# Nanobody substitutions against an Actinomycetota heme-binding protein

The site on this heme-binding protein from Actinomycetota mixes nonpolar helical surface with charged side chains, most of them acidic. A binder has to cover the hydrocarbon while leaving the nearby charges either in water or with polar partners. All structures and binding effects described here came from computation, and none was measured.

Target sequence: MEIDLALALDMVEAAKRKAVEIGVPMSIAVLDAGANLLAFNRMDGAELAGPNLAVDKAYTSVTNRIATGELRERIAPDGDLPGMNANGSGRYIAFAGGIPCWDGDSVVGAIGVSGGSWDDDQVCALAAIDVFSKACN

Starting nanobody (VHH): EVQLVESGGGLVQAGGSLRLFCAASGFTVSSSDMAWLRQAPGKRREWVALILPKGNTLYAKSVKDRFTISRDNAKNTVSLQMNSLKPEDTAIYFCAKLGLGGIGRPSSWGQGTQVTVSS

Backbone model:
Amino acid sequence: MEIDLALALDMVEAAKRKAVEIGVPMSIAVLDAGANLLAFNRMDGAELAGPNLAVDKAYTSVTNRIATGELRERIAPDGDLPGMNANGSGRYIAFAGGIPCWDGDSVVGAIGVSGGSWDDDQVCALAAIDVFSKACN
Amino acid sequence: EVQLVESGGGLVQAGGSLRLFCAASGFTVSSSDMAWLRQAPGKRREWVALILPKGNTLYAKSVKDRFTISRDNAKNTVSLQMNSLKPEDTAIYFCAKLGLGGIGRPSSWGQGTQVTVSS
């Protein structure tokens, strides 16, 4: 399948609702399979670094077919990809909040969330992935 | 070795309640993404509820406000309180340890416990 604008907006809304629930203002981005930005929201009071991080988390996930939290382990000194995060003109993010959207064996887009702790960003991203997964059914 | 053992399933009337328990060994539940999954007859396995190390929770829309996931770090257990049960909640329920990559691809899960909700 392809993620259209309507689905991307529903995904952003789900992440925003979770962010409100946990009390952490977020920046939230959904990218398509070509890494084009489909939807973005910055919640009031979200940290200044958040917009770029949210987009780059989604970018990292769709282009490398990996959750950004998983990438952290792989670029560690004892991992199998040390230094990989220096590639991609510095856009690759190696901490939680980016998750690819899988349709079978294909990555059709990604969600990126930034504004809080590792847990905060991850749970909001997972809320968006649940919306995607139900549409992909 | 990672092991997860579910218990607390059974037969219950619609509108009733059950509490499921998951005993974990081989890892620490408080530092892991933990989830409950379920599989109804003829359906694919679906996630139900999850809890992250800081205590953030997420619920499937079909169970939100009826089910509550919690954990007891001292006993290394996760539980699922299920209220206002409906026949469509009938399934085998699995406790799972998730990988960082998300829902639907758990890294480990138990044998499951049957929950049957009669009308």
């Amino acid at each position: 399948m392809e993620i259209d604008l309507a689905l991307a907006l529903d995904m952003v809304e789900a992440a925003k609702r979770k962010a409100v629930e946990i009390g952490v203002p977020m920046s939230i981005a959904v990218l398509d399979a070509g890494a084009n930005l489909l939807a973005f929201n910055r919640m009031d009071g979200a940290e200044l670094a958040g917009p770029n991080l949210a987009v780059d988390k989604a970018y990292t996930s769709v282009t490398n077919r990996i959750a950004t939290g998983e990438l952290r382990e792989r670029i560690a000194p004892d991992g199998d990809l040390p230094g990989m995060n220096a590639n991609g003109s510095g856009r690759y993010i190696a901490f939680a909040g980016g998750i690819p959207c899988w349709d079978g064996d294909s990555v059709v887009g990604a969600i990126g969330v930034s504004g809080g702790s590792w847990d905060d960003d991850q749970v909001c991203a997972l809320a968006a992935i649940d919306v995607f997964s139900k549409a992909c059914n | 070795e990672v092991q997860l053992v579910e218990s607390g399933g059974g037969l219950v009337q619609a509108g009733g309640s059950l509490r499921l328990f998951c005993a974990a060994s081989g890892f620490t539940v408080s530092s892991s993404d933990m989830a409950w999954l379920r599989q109804a007859p003829g359906k694919r396995r679906e996630w139900v509820a999850l809890i992250l190390p800081k205590g953030n929770t997420l619920y499937a829309k079909s169970v939100k406000d009826r089910f509550t996931i919690s954990r007891d770090n001292a006993k290394n257990t996760v539980s699922l309180q299920m209220n206002s049960l409906k026949p469509e909640d009938t399934a085998i329920y699995f406790c799972a340890k998730l990988g960082l990559g998300g829902i639907g691809r758990p890294s480990s899960w138990g044998q499951g416990t049957q929950v049957t909700v009669s009308s």

Residues are numbered sequentially along each chain, not by an antibody scheme.

In the starting model, the binder's CDR2 lay along the target helix that runs from Trp118 through Asp130. Framework Trp47 hydrogen-bonded to target Asp130, and framework Lys64 formed a salt bridge with target Glu21. The binder's CDR3 contributed Leu100 and Ile103. Each step made one substitution in the best design so far and was compared with that design.

## Step 1: N56G

N56G, in CDR2, was predicted to destabilize the complex. Asn56 had hydrogen-bonded to target Asp120 and the backbone of Asp119 while resting against Val123. The variant could not be placed reliably, but glycine has no amide to form those bonds, which probably contributed to the loss. Asn56 was kept.

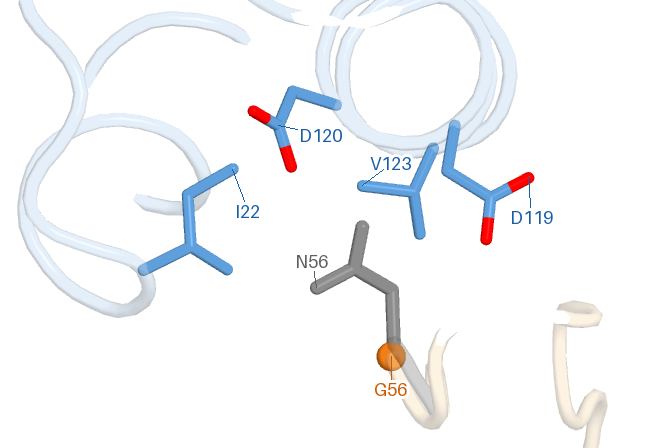
N56G laid onto the earlier pose near target Asp119, Asp120 and Val123, with the old side chain gray, the new residue orange and target residues blue. Throughout, dashed lines are the polar contacts of just the one model drawn; the description keeps to bonds found in a majority of the models.

## Step 2: L52Y

Predicted binding was weaker with L52Y, also in CDR2. Leu52 had fitted against target Asp119, Gln122 and Val123, and the tyrosine variant had no dependable binding geometry. A longer, rigid ring may not fit so close to the helix. Leucine stayed.

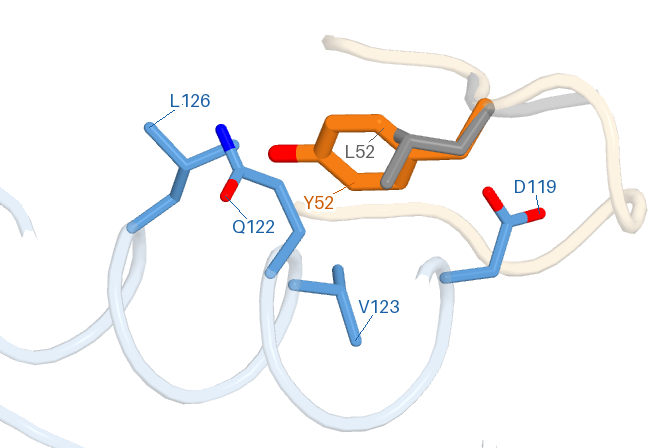
L52Y laid onto the earlier pose, with target Asp119, Gln122, Val123 and Leu126.

## Step 3: G101P

The CDR3 substitution G101P was predicted to be deleterious and was dropped. Gly101 had only grazed target Ala67, Glu70 and Ile99, and the variant's placement was uncertain, so contacts explained little. The loop may need glycine's small size or backbone freedom.

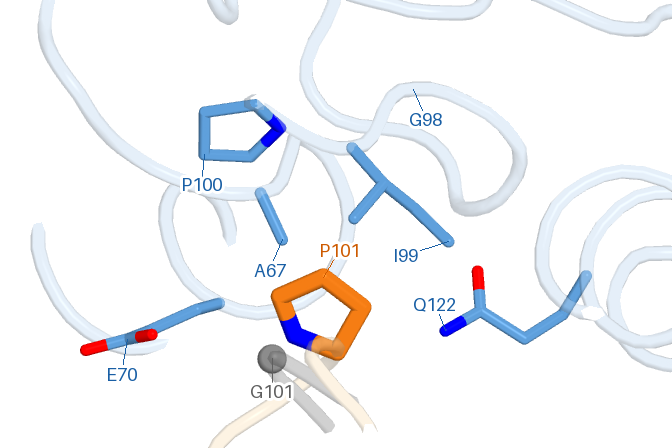
G101P beside target Ala67, Glu70 and Ile99.

## Step 4: L58Y

L58Y, in CDR2, gave a predicted loss. Leu58 had bridged two target helices, touching Lys18 on one and Leu126 and Ala127 on the other. No trustworthy pose emerged for tyrosine, whose broad ring may be the wrong shape for that space. The starting design remained the best so far.

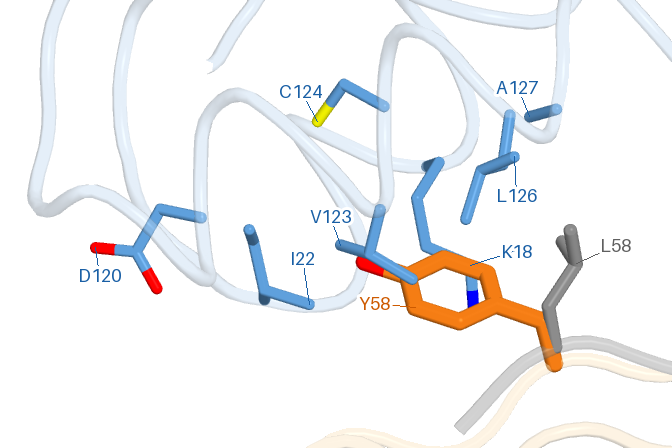
L58Y laid onto the earlier pose, among target Lys18, Val123, Leu126 and Ala127.

## Step 5: I103L

I103L, in CDR3, was predicted to stabilize the complex. Ile103 had contacted target Leu126, and Leu103 kept that contact while also reaching Asp130. The two side chains are isomers, so the gain probably came from shape: moving the branch farther from the backbone may spread the same nonpolar bulk over more of the helix. I103L was carried forward.

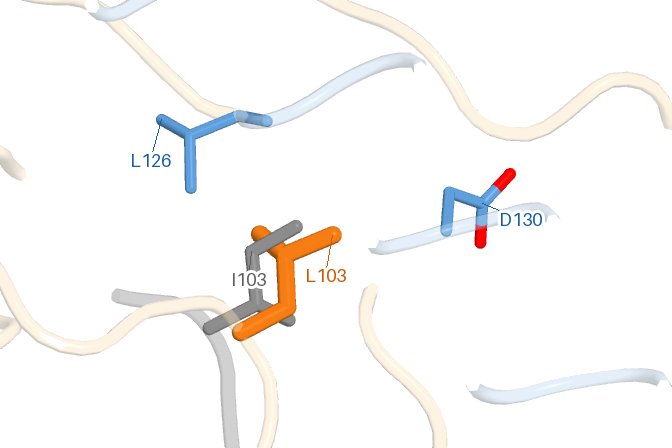
I103L with target Leu126 and Asp130.

## Step 6: L100Y

Predicted binding was stronger with L100Y, in CDR3. In the best design so far, Leu100 had lain against target Gly69 and Glu70, with a hydrogen bond from its backbone to Gln122. Tyr100 covered Gly69 and Glu70 and extended to target Glu73, to which it hydrogen-bonded.

Tyrosine offers a flat face and a polar tip, a plausible match for a glycine flanked by acidic side chains. The gain came even though binder Asn56 lost its bond to the backbone of target Asp119. L100Y joined I103L.

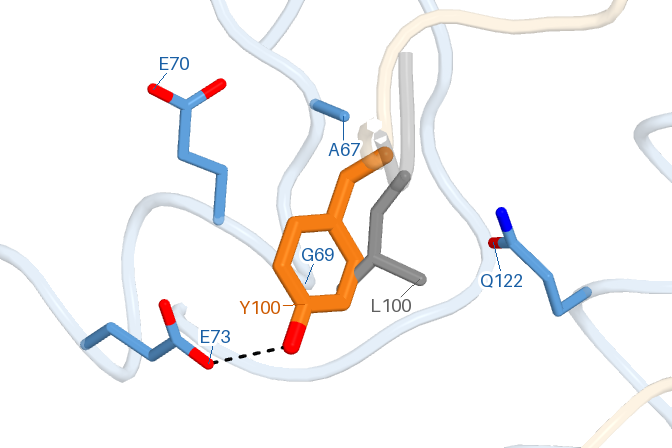
L100Y with target Gly69, Glu70, Glu73 and Gln122.

## Step 7: G101W

G101W produced a large predicted loss. Gly101 had been at the fringe of target Ala67, Ile99, Pro100 and Trp102. The new indole settled against target Trp102, but the binder's neighboring Tyr100 lost its contact with Gly69 and both its packing and its hydrogen bond with Glu73. Accommodating the ring apparently disturbed the loop at a cost greater than the new contact repaid. Glycine was retained.

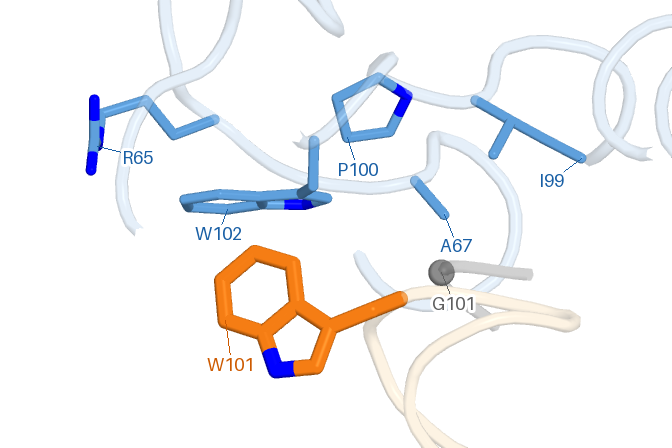
G101W near target Ala67, Ile99, Pro100 and Trp102.

## Step 8: L58D

L58D was predicted to be strongly deleterious and was set aside. Leucine's contacts with target Lys18, Leu126 and Ala127 gave way to a poorly defined complex. Although a nearby lysine might seem to invite an acid, a short carboxylate would probably have to shed water against nonpolar surface here.

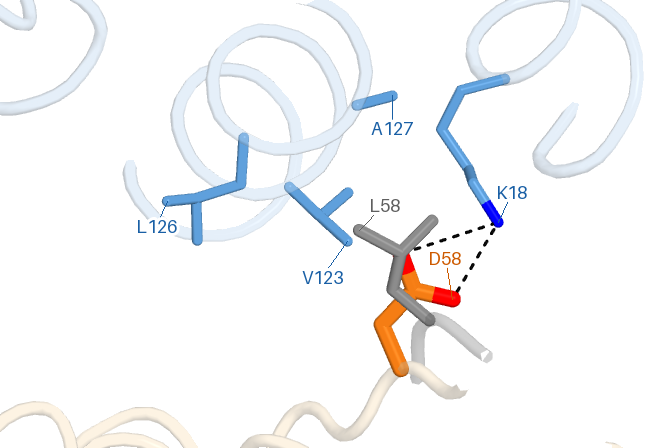
L58D with target Lys18, Val123, Leu126 and Ala127.

## Step 9: P53R

With P53R, in CDR2, predicted binding weakened. Proline and arginine each made only marginal contact with target Asp119, so the added charge found no salt bridge. Binder Asn56 regained its bond to the Asp119 backbone, but binder Asp33 came close to the like charge of Asp119. That repulsion, or the loss of proline's restraint on the loop, may explain the result. Pro53 stayed.

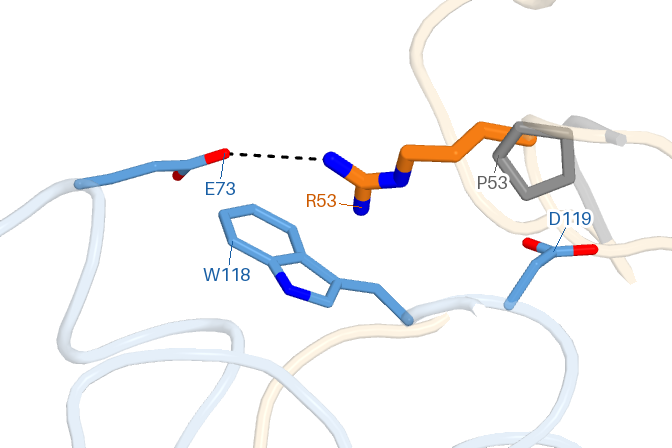
P53R near target Glu73, Trp118 and Asp119.

## Step 10: K54T

K54T, in CDR2, was predicted to destabilize the complex severely. Lys54 had leaned on target Asp119 and hydrogen-bonded to it through its own backbone. The variant had no reliable pose. Threonine removes a positive charge beside an acidic patch, and its branching might also distort the turn that presents the backbone. Lys54 was kept.

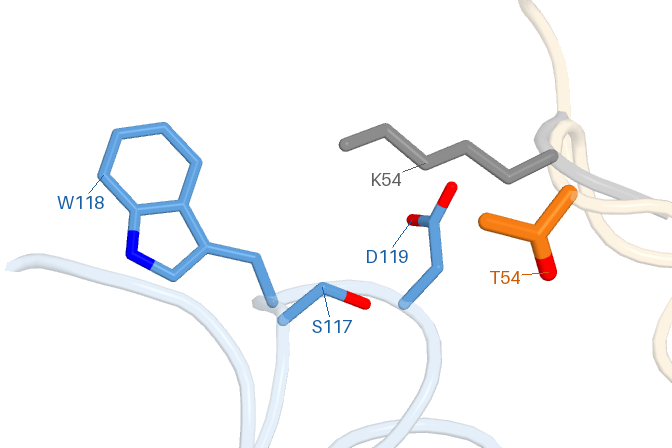
K54T with target Ser117, Trp118 and Asp119.

## Step 11: P53T

Predicted binding was much weaker with P53T, which was discarded. The variant could not be positioned with confidence, and proline's faint contact with target Asp119 could hardly explain so large an effect. Together with P53R, this suggested that proline helps hold CDR2 in shape for its neighbors.

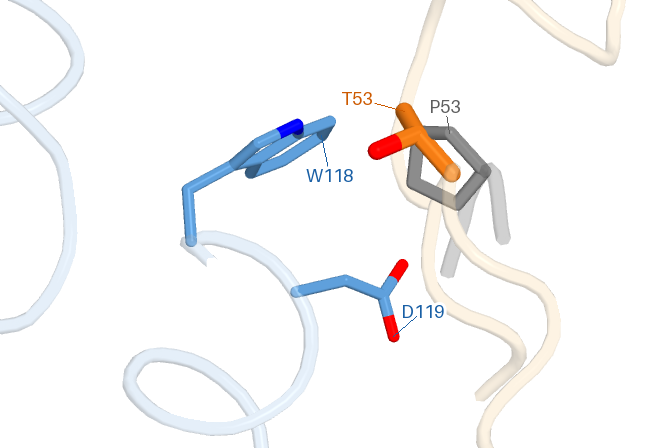
P53T laid onto the earlier pose, beside target Trp118 and Asp119.

## Step 12: Y100A

Y100A brought a predicted loss. Tyr100 had spanned target Gly69, Glu70 and Glu73 and hydrogen-bonded to Glu73, whereas alanine reached only Glu70. Binder Leu103 also lost contact with target Leu126, although Asn56 recovered its bond to the target's Asp119 backbone. With both leucine and alanine ranking below tyrosine, the ring's reach seemed to matter, and Tyr100 remained.

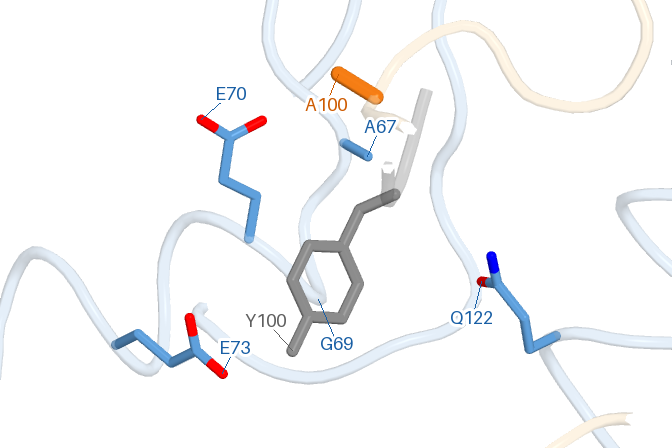
Y100A with target Gly69, Glu70 and Glu73.

## Step 13: N56T

N56T was predicted to be highly deleterious. In the best design so far, Asn56 hydrogen-bonded to target Asp119 and Asp120 and lay against Asp119 and Val123. The threonine variant gave no credible arrangement. Polarity alone was apparently insufficient, perhaps because a short hydroxyl side chain cannot span the aspartates as an amide can. Asparagine was retained.

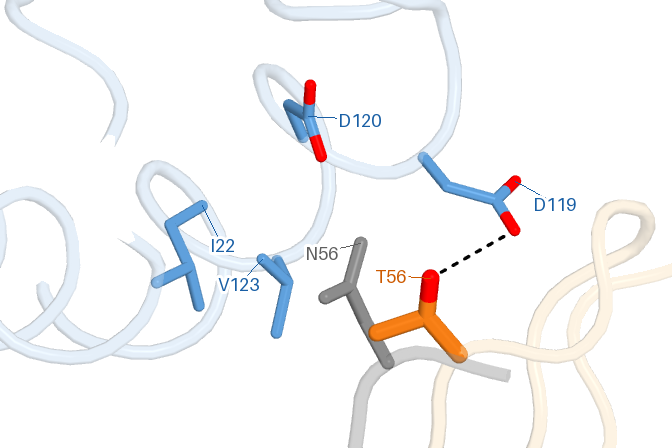
N56T near target Ile22, Asp119, Asp120 and Val123.

## Step 14: L58E

A large predicted loss followed L58E, and it was not kept. Leucine had nestled among target Lys18, Leu126 and Ala127, while the glutamate variant's position was unresolved. An extra methylene relative to aspartate did not rescue the acid, which pointed to charge more than reach as the difficulty.

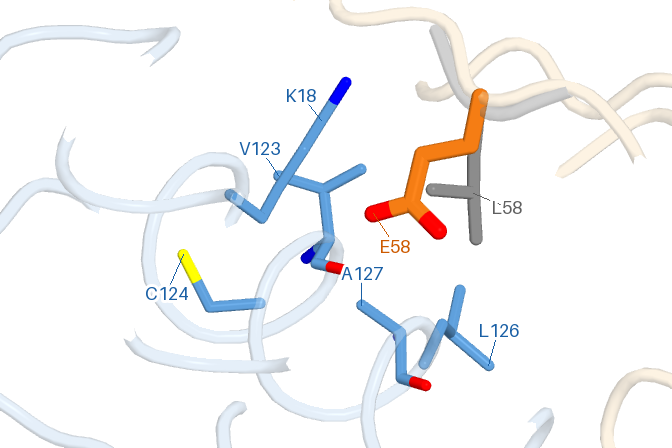
L58E laid onto the earlier pose, with target Lys18, Leu126 and Ala127.

## Step 15: L58M

L58M was predicted to be about neutral. Methionine touched target Lys18, Leu126 and Ala127 just as leucine had, consistent with a flexible nonpolar chain of similar volume filling the same space. Hydrogen bonds appeared elsewhere, from binder Asp33 to target Gln122, and from binder Asn56 and Arg105 to the backbones of target Asp119 and Gly104, respectively. They brought no clear net benefit, and Leu58 stayed.

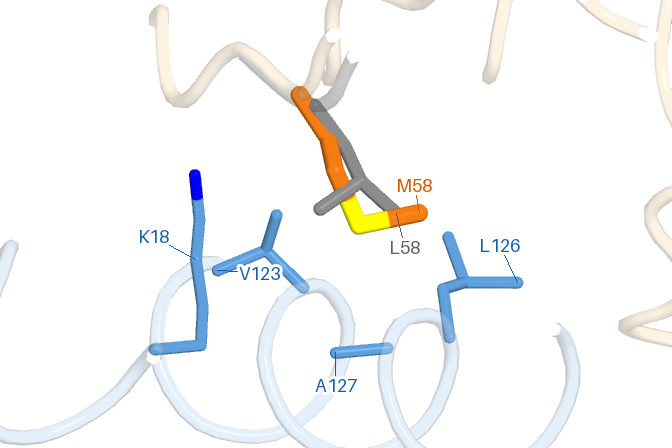
L58M with target Lys18, Val123, Leu126 and Ala127.

## Step 16: L58W

L58W made predicted binding far weaker and was rejected. No well-defined pose replaced leucine's fit against target Lys18, Leu126 and Ala127. Tryptophan is largely nonpolar, so its result, like tyrosine's, suggested a limit on size and shape at this position.

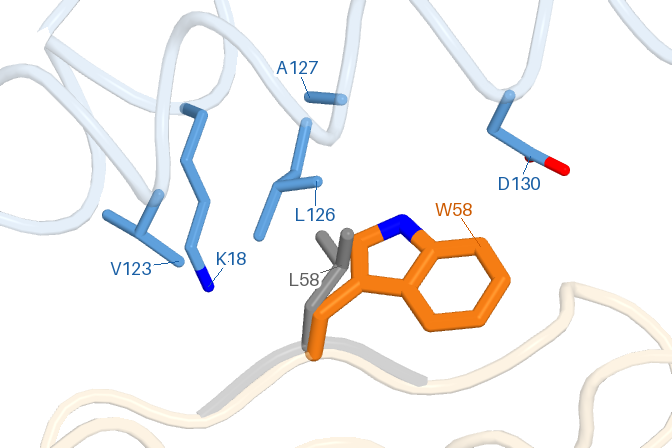
L58W laid onto the earlier pose, with target Lys18, Leu126, Ala127 and Asp130.

## Step 17: D33I

D33I, in CDR1, gave a large predicted gain and was kept. Asp33 had only brushed target Gln122 and Leu126, and Ile33 was similarly peripheral to Trp118 and Gln122, so direct contact did not explain the effect.

The larger changes were in CDR3. Binder Tyr100 gave up target Glu70 and Glu73, including the hydrogen bond, and settled against Ala96 and Trp118. Binder Leu103 added a contact with target Ile129. Removing a carboxylate near an acidic surface may have relieved repulsion or a desolvation cost and let CDR3 sit on more nonpolar ground. With only isoleucine tried, the removal of charge could not be separated from the change in shape.

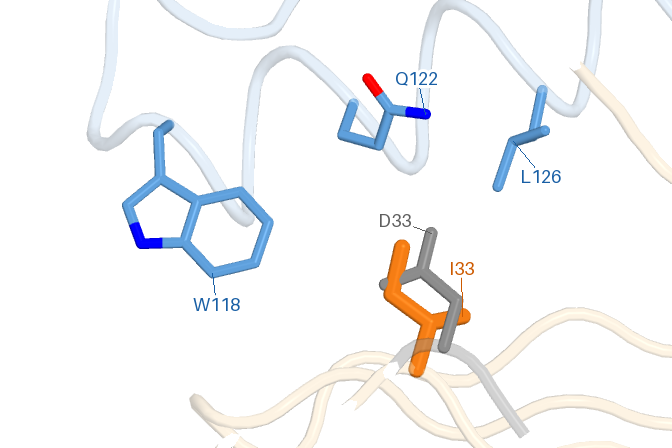
D33I with target Trp118, Gln122 and Leu126.

## The resulting design: D33I/L100Y/I103L

The best design overall was D33I/L100Y/I103L. Its predicted binding was far stronger than that of the start, and its interface was modelled with confidence.

Final sequence: EVQLVESGGGLVQAGGSLRLFCAASGFTVSSSIMAWLRQAPGKRREWVALILPKGNTLYAKSVKDRFTISRDNAKNTVSLQMNSLKPEDTAIYFCAKLGYGGLGRPSSWGQGTQVTVSS

Several unchanged binder residues also had new contacts in this model. Pro53 met target Trp118, Lys54 formed a salt bridge with target Asp120, and Arg105 rested against target Trp102. The starting salt bridge from binder Lys64 to target Glu21 was no longer seen.

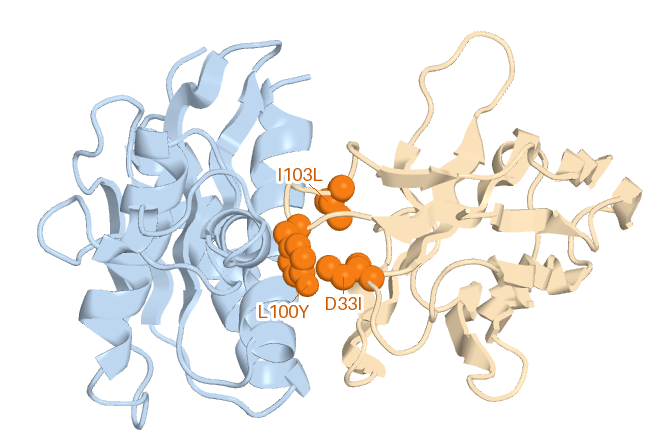
The whole final complex, with the target pale blue, the binder pale orange and the side chains of D33I/L100Y/I103L as orange spheres.

## What this target wants from a binder

The predictions favored medium-sized nonpolar side chains along the target helix bearing Val123, Leu126 and Ala127. Binder Leu50, Leu52, Leu58 and Leu103 covered this surface, with Trp47 bonded to target Asp130, although positions 47 and 50 were never varied. Position 58 accepted leucine or methionine, and position 103 preferred leucine to isoleucine.

Opposite target Asp119 and Asp120, the models favored the binder's Asn56 amide and Lys54, with Pro53 probably shaping the loop. In CDR3 they favored tyrosine at 100 and glycine at 101. The tyrosine's broad face may matter more than its hydrogen bond to target Glu73, which the best design lacked. At binder position 33, nonpolar isoleucine was much preferred to aspartate.

The predictions argued against acids at binder positions 33 and 58, aromatic rings at 52 and 58, shorter side chains at 54, 56 and 100, and replacement of Pro53 or Gly101, even where those residues scarcely reached the target.